The starting design was a nanobody modelled against a DNA-binding helix-turn-helix protein from Phascolarctobacterium. No binding was measured, and every structure and outcome here is a computed prediction. Numbering is sequential along each chain.

Starting nanobody: QVQLVESGGGVVQPGRSLRLSCAASGSISNILVMGWYRQAPGKQRELVASIFTLYGEINYADSVKGRFTISRDNSKNTMYLQMNSLKPEDTAVYYCYARLARIRGDIIRLLGDYWGQGTQVTVSS

Target: MLLQIRKQRLLKGLTQEELSRRSKISKSIIIGLENGKITVTTTKTLVRIAEALECSISKFFYNQSLIY

This is the structural model for those sequences.
């Protein structure tokens, strides 16, 4: 299961490092959430990322189009 | 683990309506997202509508806004998609979809994605 953080980050034109700086979440956690290597997280972590991206956390849980 | 079973598909004329149902069973308390995706031949599977259960937030694809309505009946563990003013471009296999997560306090454990078998909707004159 992949959280759609990468899609929302790219829509805002941010690098992972820039998102890390804005959200105060480590770059390694952002990378792990984007690639699905992290499967346990916190609501506080997701809220900080969502606030930095100016989107609802629900945007992380669905994709406009799916392959497979 | 959840099992999702769709029903209600069929062949209808443009302008008519259909109502799809998705019955869920198993670990249904862990459902964080439920929704409908559709796939026309040769195209990517695309989101139609979803419910984010944590806050009750509903999201629709732009192409169906104002025509389709998603809803849940929690007493029957069933999700519905009311499809009004159907168009030929709505022709697709419609899939029920769920994302599972366990939330205890502040901790979220992502448990995986589940799909139904699909139900065919055909809109043609």
């Amino acid at each position: 299961m992949l959280l759609q953080i990468r899609k929302q980050r790219l829509l805002k034109g941010l690098t992972q490092e820039e998102l890390s700086r804005r959200s105060k979440i480590s770059k390694s956690i952002i990378i792990g959430l984007e690639n699905g290597k992290i499967t346990v997280t916190t609501t506080k972590t997701l809220v900080r990322i969502a606030e930095a991206l100016e989107c609802s956390i629900s945007k992380f849980f669905y994709n406009q189009s799916l392959i497979y | 683990q959840v099992q999702l079973v769709e029903s209600g598909g069929g062949v209808v004329q443009p302008g008519r309506s259909l109502r799809l149902s998705c019955a869920a069973s198993g670990s249904i308390s862990n459902i964080l997202v439920m929704g409908w995706y559709r796939q026309a031949p040769g195209k990517q599977r695309e989101l139609v509508a979803s419910i984010f259960t944590l806050y009750g937030e509903i999201n629709y694809a732009d192409s169906v806004k104002g025509r389709f309505t998603i809803s849940r009946d929690n007493s029957k563990n069933t999700m519905y998609l009311q499809m009004n003013s159907l168009k030929p471009e709505d022709t697709a296999v419609y899939y029920c979809y769920a994302r599972l997560a366990r939330i205890r306090g502040d901790i979220i454990r992502l448990l995986g994605d589940y799909w139904g078998q699909g139900t065919q909707v055909t809109v043609s004159s």

The nanobody's CDR3 ran alongside a short target strand, with binder D106, I108 and L110 making backbone hydrogen bonds to target T43, T41 and T39. CDR1 and CDR2 gathered around the target helix carrying S58 and F61, while the framework held the target's C-terminal tail.

The first candidate was R99F/L111Q, in CDR3. R99 had rested against target M1 and hydrogen-bonded to the backbone of L2 and F61, while L111 only grazed M1. The pair was predicted to improve binding and became the parent sequence. F99 lay against target L3 and F61, Q111 made no lasting contact, and some framework contacts with the tail were lost. An aromatic ring plausibly suited this hydrophobic patch, though the two changes were not separated.

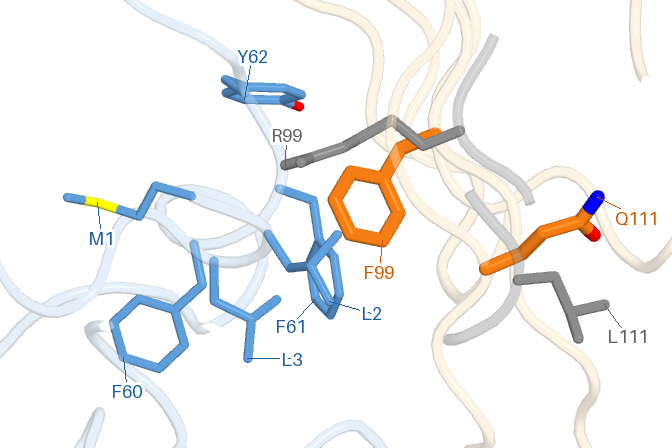
R99F/L111Q near target M1, L2, L3 and F61, with old side chains gray, new ones orange and target residues blue. Only one of the repeated predictions is pictured each time, with dashes for its possible hydrogen bonds; the discussion ignores those that don't recur across predictions.

Next came D106E/L110V. D106 had made several hydrogen bonds to target T43 and the K44 backbone, and L110 touched target L3 and T39. This candidate was predicted to impair binding severely. V110 kept the leucine's contacts, but E106 retained only the backbone pairing with T43. The longer acid probably overshot the start of the target helix, although valine may have shared the blame.

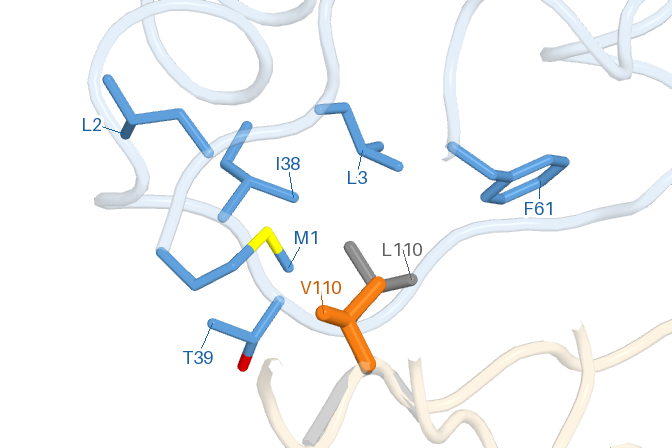
L110V beside target L3 and T39.

M34V altered a CDR1 residue with no persistent target contact. It was predicted to be harmless but no help, and was not kept. Valine also stayed out of the interface, though binder S50 and E57 picked up hydrogen bonds to target Y62 and S56.

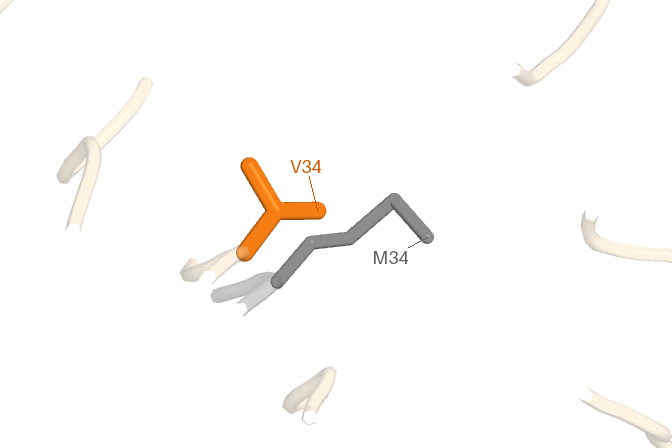
M34V, with no target residue near enough to draw.

In CDR2, F52H replaced a ring that lay across target I57, S58 and F61. The prediction was that this would harm binding. Histidine only skimmed S58 and F61, suggesting that a smaller, more polar ring covered this helix face poorly.

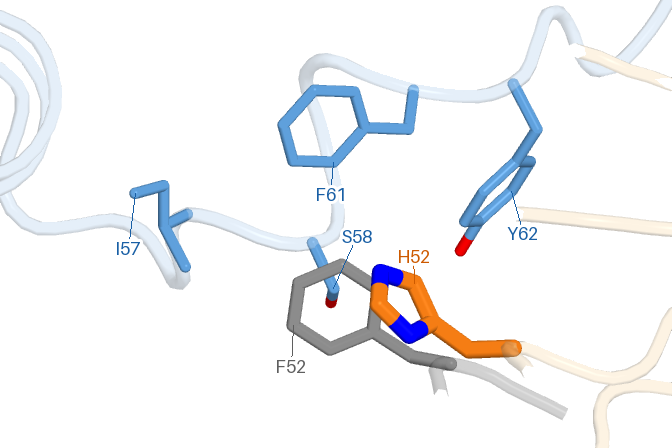
F52H beside target I57, S58 and F61.

I107T changed a CDR3 residue in glancing contact with target V40 and T41. Predicted binding stayed about the same, and the parent sequence stood. Threonine touched them just as lightly, so hydrophobic bulk seemed to matter little here.

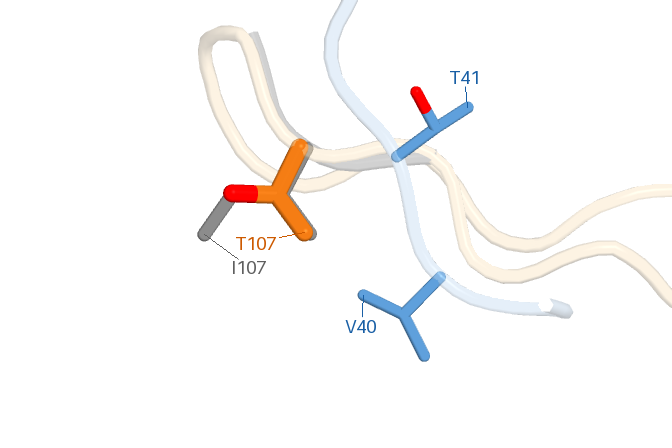
I107T next to target V40 and T41.

F99L exchanged the ring lying against target L3 and F61 for an aliphatic side chain. It was predicted to impair binding. Leucine reached F61 but not L3, and binder V33 lost touch with target Y62. Hydrophobicity alone was apparently not enough without the ring's breadth.

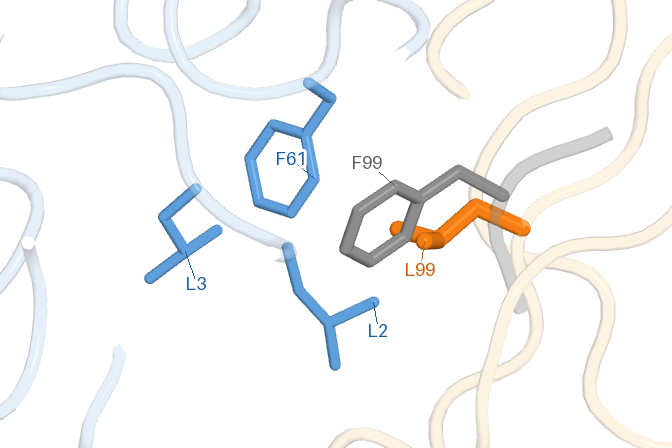
F99L near target L3 and F61.

V33L lengthened a CDR1 side chain that touched target F61 and Y62. This change was predicted to be helpful and joined the parent sequence. Leucine met the same rings, while binder L47 and S50 gained contacts with Y62, and E57 a hydrogen bond to target S56. The extra reach may have seated the aromatic pair more snugly.

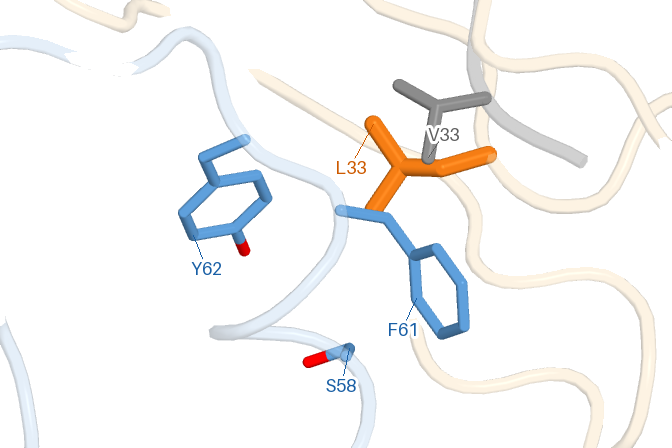
V33L beside target F61 and Y62.

Y97L removed a CDR3 tyrosine that hydrogen-bonded to the backbone of target F61 and N63 and leaned against Y62 and N63. The model predicted weaker binding. Leucine made no stable contact, and binder F99 slipped off target L3. Both the tyrosine's length and its hydroxyl were probably needed to reach this stretch.

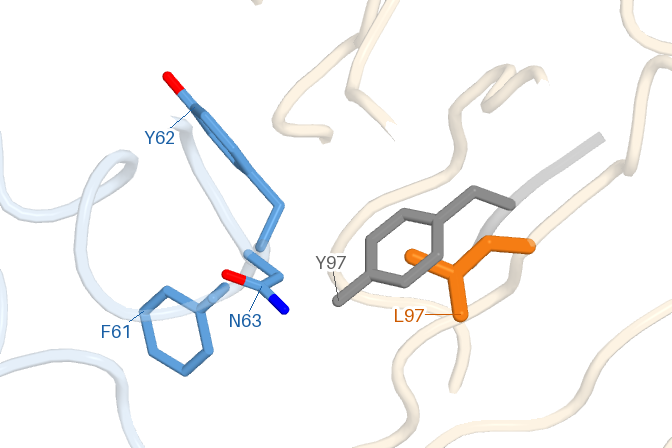
Y97L near target F61, Y62 and N63.

L110K put a charge where leucine had nestled against target L2, L3 and T39. It was predicted to be harmful. Lysine preserved the backbone pairing with T39 but traded those side-chain contacts for M1, as though the charged group were avoiding a greasy site.

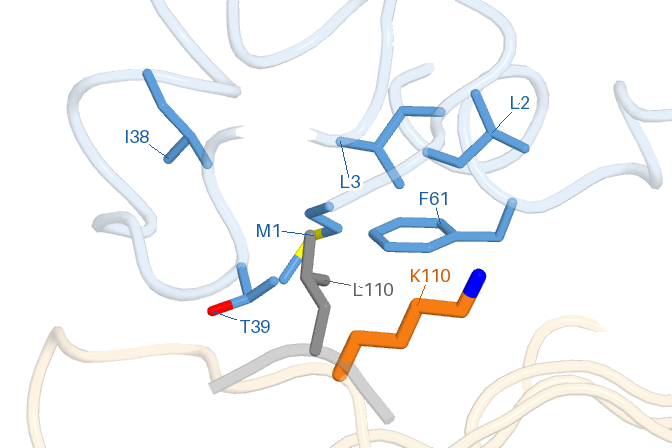
L110K among target M1, L2, L3 and T39.

L33I/L110M changed both the leucine against target F61 and Y62 and the one against L2, L3 and T39. Together they were predicted to impair binding. I33 kept its partners, M110 lost L2, and binder Y55, Y97 and F99 each shed some packing. The fit looked looser, but this candidate could not show which change was responsible.

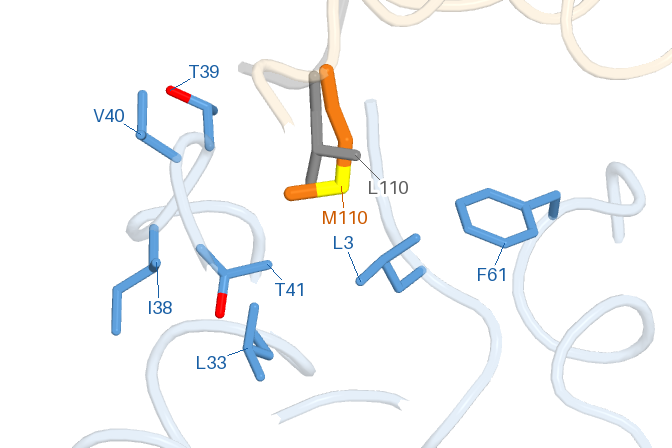
L110M near target L3, T39 and F61.

L32T/F52I altered two binder residues that bore on target F61, with F52 also covering I57 and S58. A large loss of binding was predicted. T32 merely brushed F61, I52 touched Y62 instead of its former partners, and hydrogen bonds from binder S50, E57 and Y97 disappeared. Stripping hydrophobic cover from the helix was the likely cost, though each change's share was unresolved.

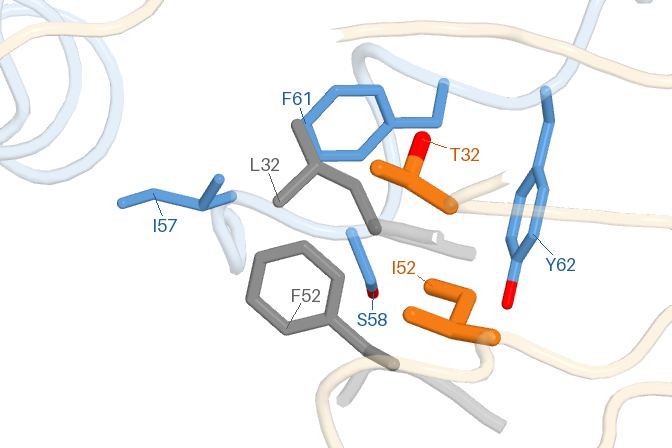
L32T/F52I around target I57, S58, F61 and Y62.

Y55R replaced a CDR2 tyrosine that rested on target I57. The change was predicted to be harmless, without benefit, and was left out. Arginine found no regular partner, which implied that the tyrosine's contact was dispensable.

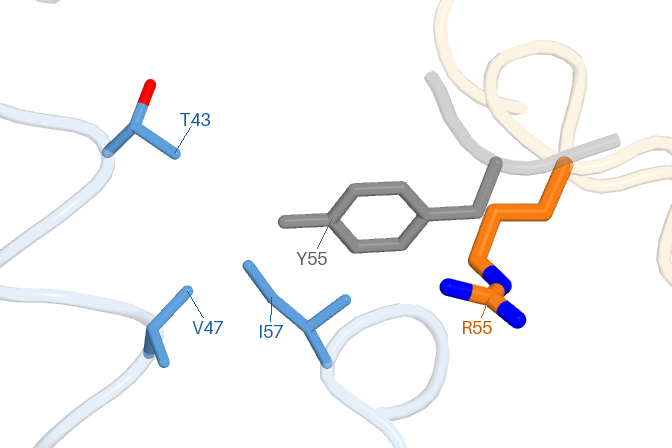
Y55R near target T43, V47 and I57.

L33I was then tried alone, at the leucine touching target F61 and Y62. It was predicted to impair binding, so it could have accounted for the earlier result with L110M. Isoleucine touched the same residues, and the contacts did not explain the loss. Since both valine and isoleucine fared worse than leucine, branching close to the backbone may fit badly here.

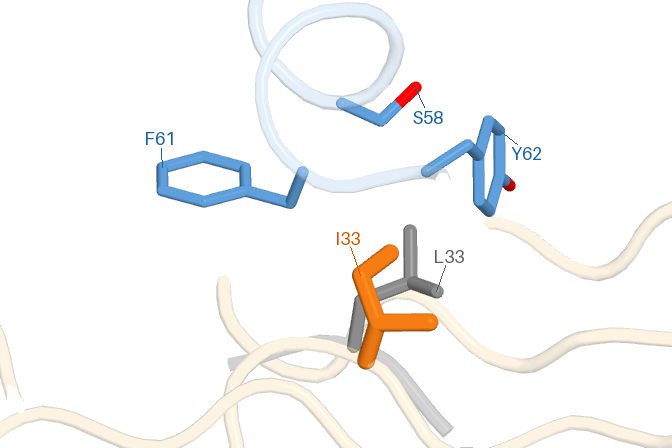
L33I beside target F61 and Y62.

R109P changed a CDR3 residue lying against target V40. It was predicted to be very harmful. Proline still touched V40, but binder D106 lost its packing against target T43 and its hydrogen bond to K44. Proline's constrained backbone probably distorted the paired strand, with effects a few residues away.

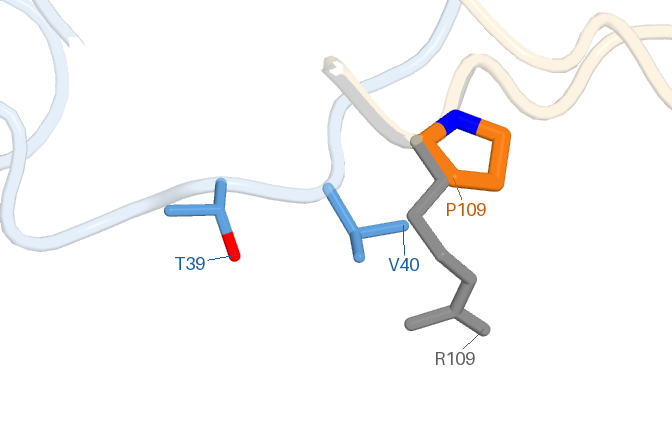
R109P next to target T39 and V40.

S50L replaced a CDR2 serine that hydrogen-bonded to target Y62. It was predicted to improve binding and was carried into the parent sequence. Leucine lay against Y62, and binder R45 and L47 regained backbone hydrogen bonds to target L66 and Q64. Binder N59 lost its bond to Y62, and Y97 let go of target N63. Covering the tyrosine ring, along with the better-held tail, evidently outweighed those losses.

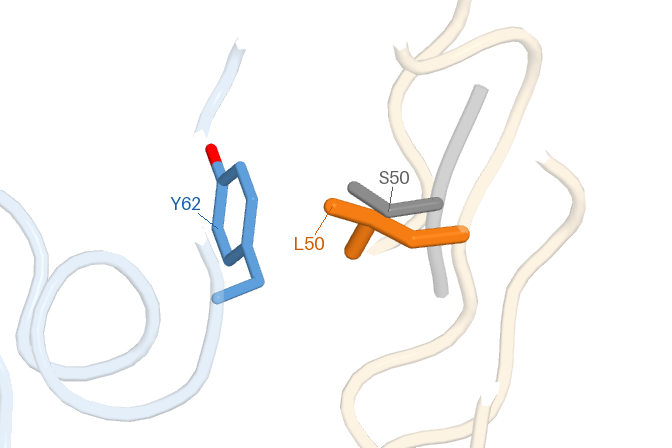
S50L beside target Y62.

E57T shortened a CDR2 glutamate that hydrogen-bonded to target S56 and S58. Binding was predicted to suffer. Threonine held neither serine, and binder F52 and L33 lost contact with target I57 and Y62, respectively. The long carboxylate side chain had probably anchored CDR2 at the start of this helix.

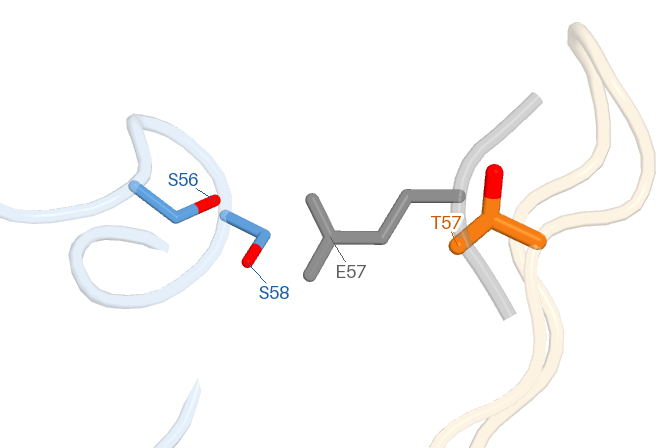
E57T near target S56 and S58.

L50F enlarged the side chain lying against target Y62. It was predicted to make little difference, so leucine stayed. Phenylalanine touched S58 as well as Y62, suggesting that there was room for a ring but that leucine already gave enough cover.

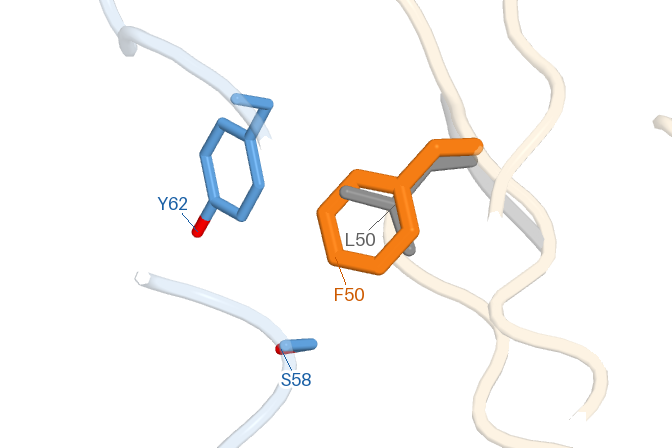
L50F beside target S58 and Y62.

L32M/L50F combined that change with one at the leucine touching target F61. The pair was predicted to be harmless but offered no gain, and was not adopted. M32 kept the F61 contact and F50 again reached S58 and Y62, so either hydrophobic side chain seemed adequate at each position.

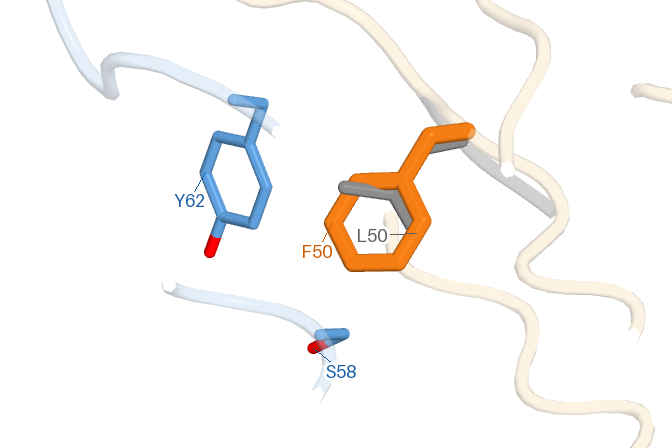
L50F, from the L32M/L50F candidate, near target S58 and Y62.

The best design overall carried V33L/S50L/R99F/L111Q. It was predicted to bind far better than the starting nanobody, and its interface was modelled with confidence.

Final nanobody: QVQLVESGGGVVQPGRSLRLSCAASGSISNILLMGWYRQAPGKQRELVALIFTLYGEINYADSVKGRFTISRDNSKNTMYLQMNSLKPEDTAVYYCYAFLARIRGDIIRLQGDYWGQGTQVTVSS

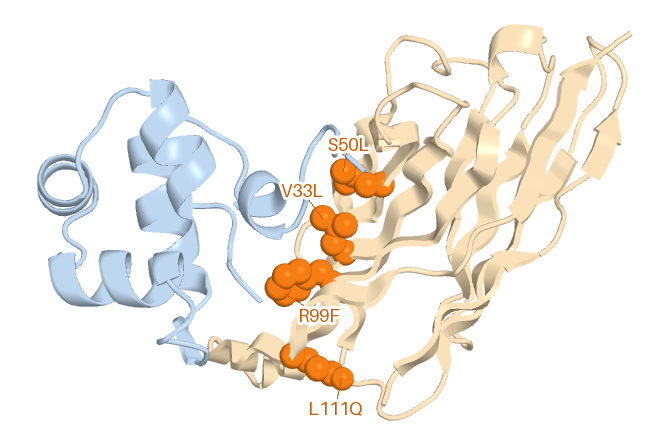
The final complex, with the target pale blue, the binder pale orange and side chains that differ from the start as orange spheres.

For this target, the predictions favored hydrophobic cover around its F61 and Y62. On the binder, that meant phenylalanine at 52 and 99, leucine at 33, leucine or phenylalanine at 50, and leucine or methionine at 32. Binder Y97 and E57 supplied hydrogen bonds at either end of that target helix, while the framework held the tail. Along the target strand, the predictions favored intact CDR3 backbone pairing, with I108 in place, leucine at 110 and probably the short aspartate at 106. Binder positions 34, 55 and 107 tolerated the changes tried. The models argued against smaller side chains at binder 52, 57, 97 and 99, β-branching at 33, lysine at 110 and, especially, proline at 109.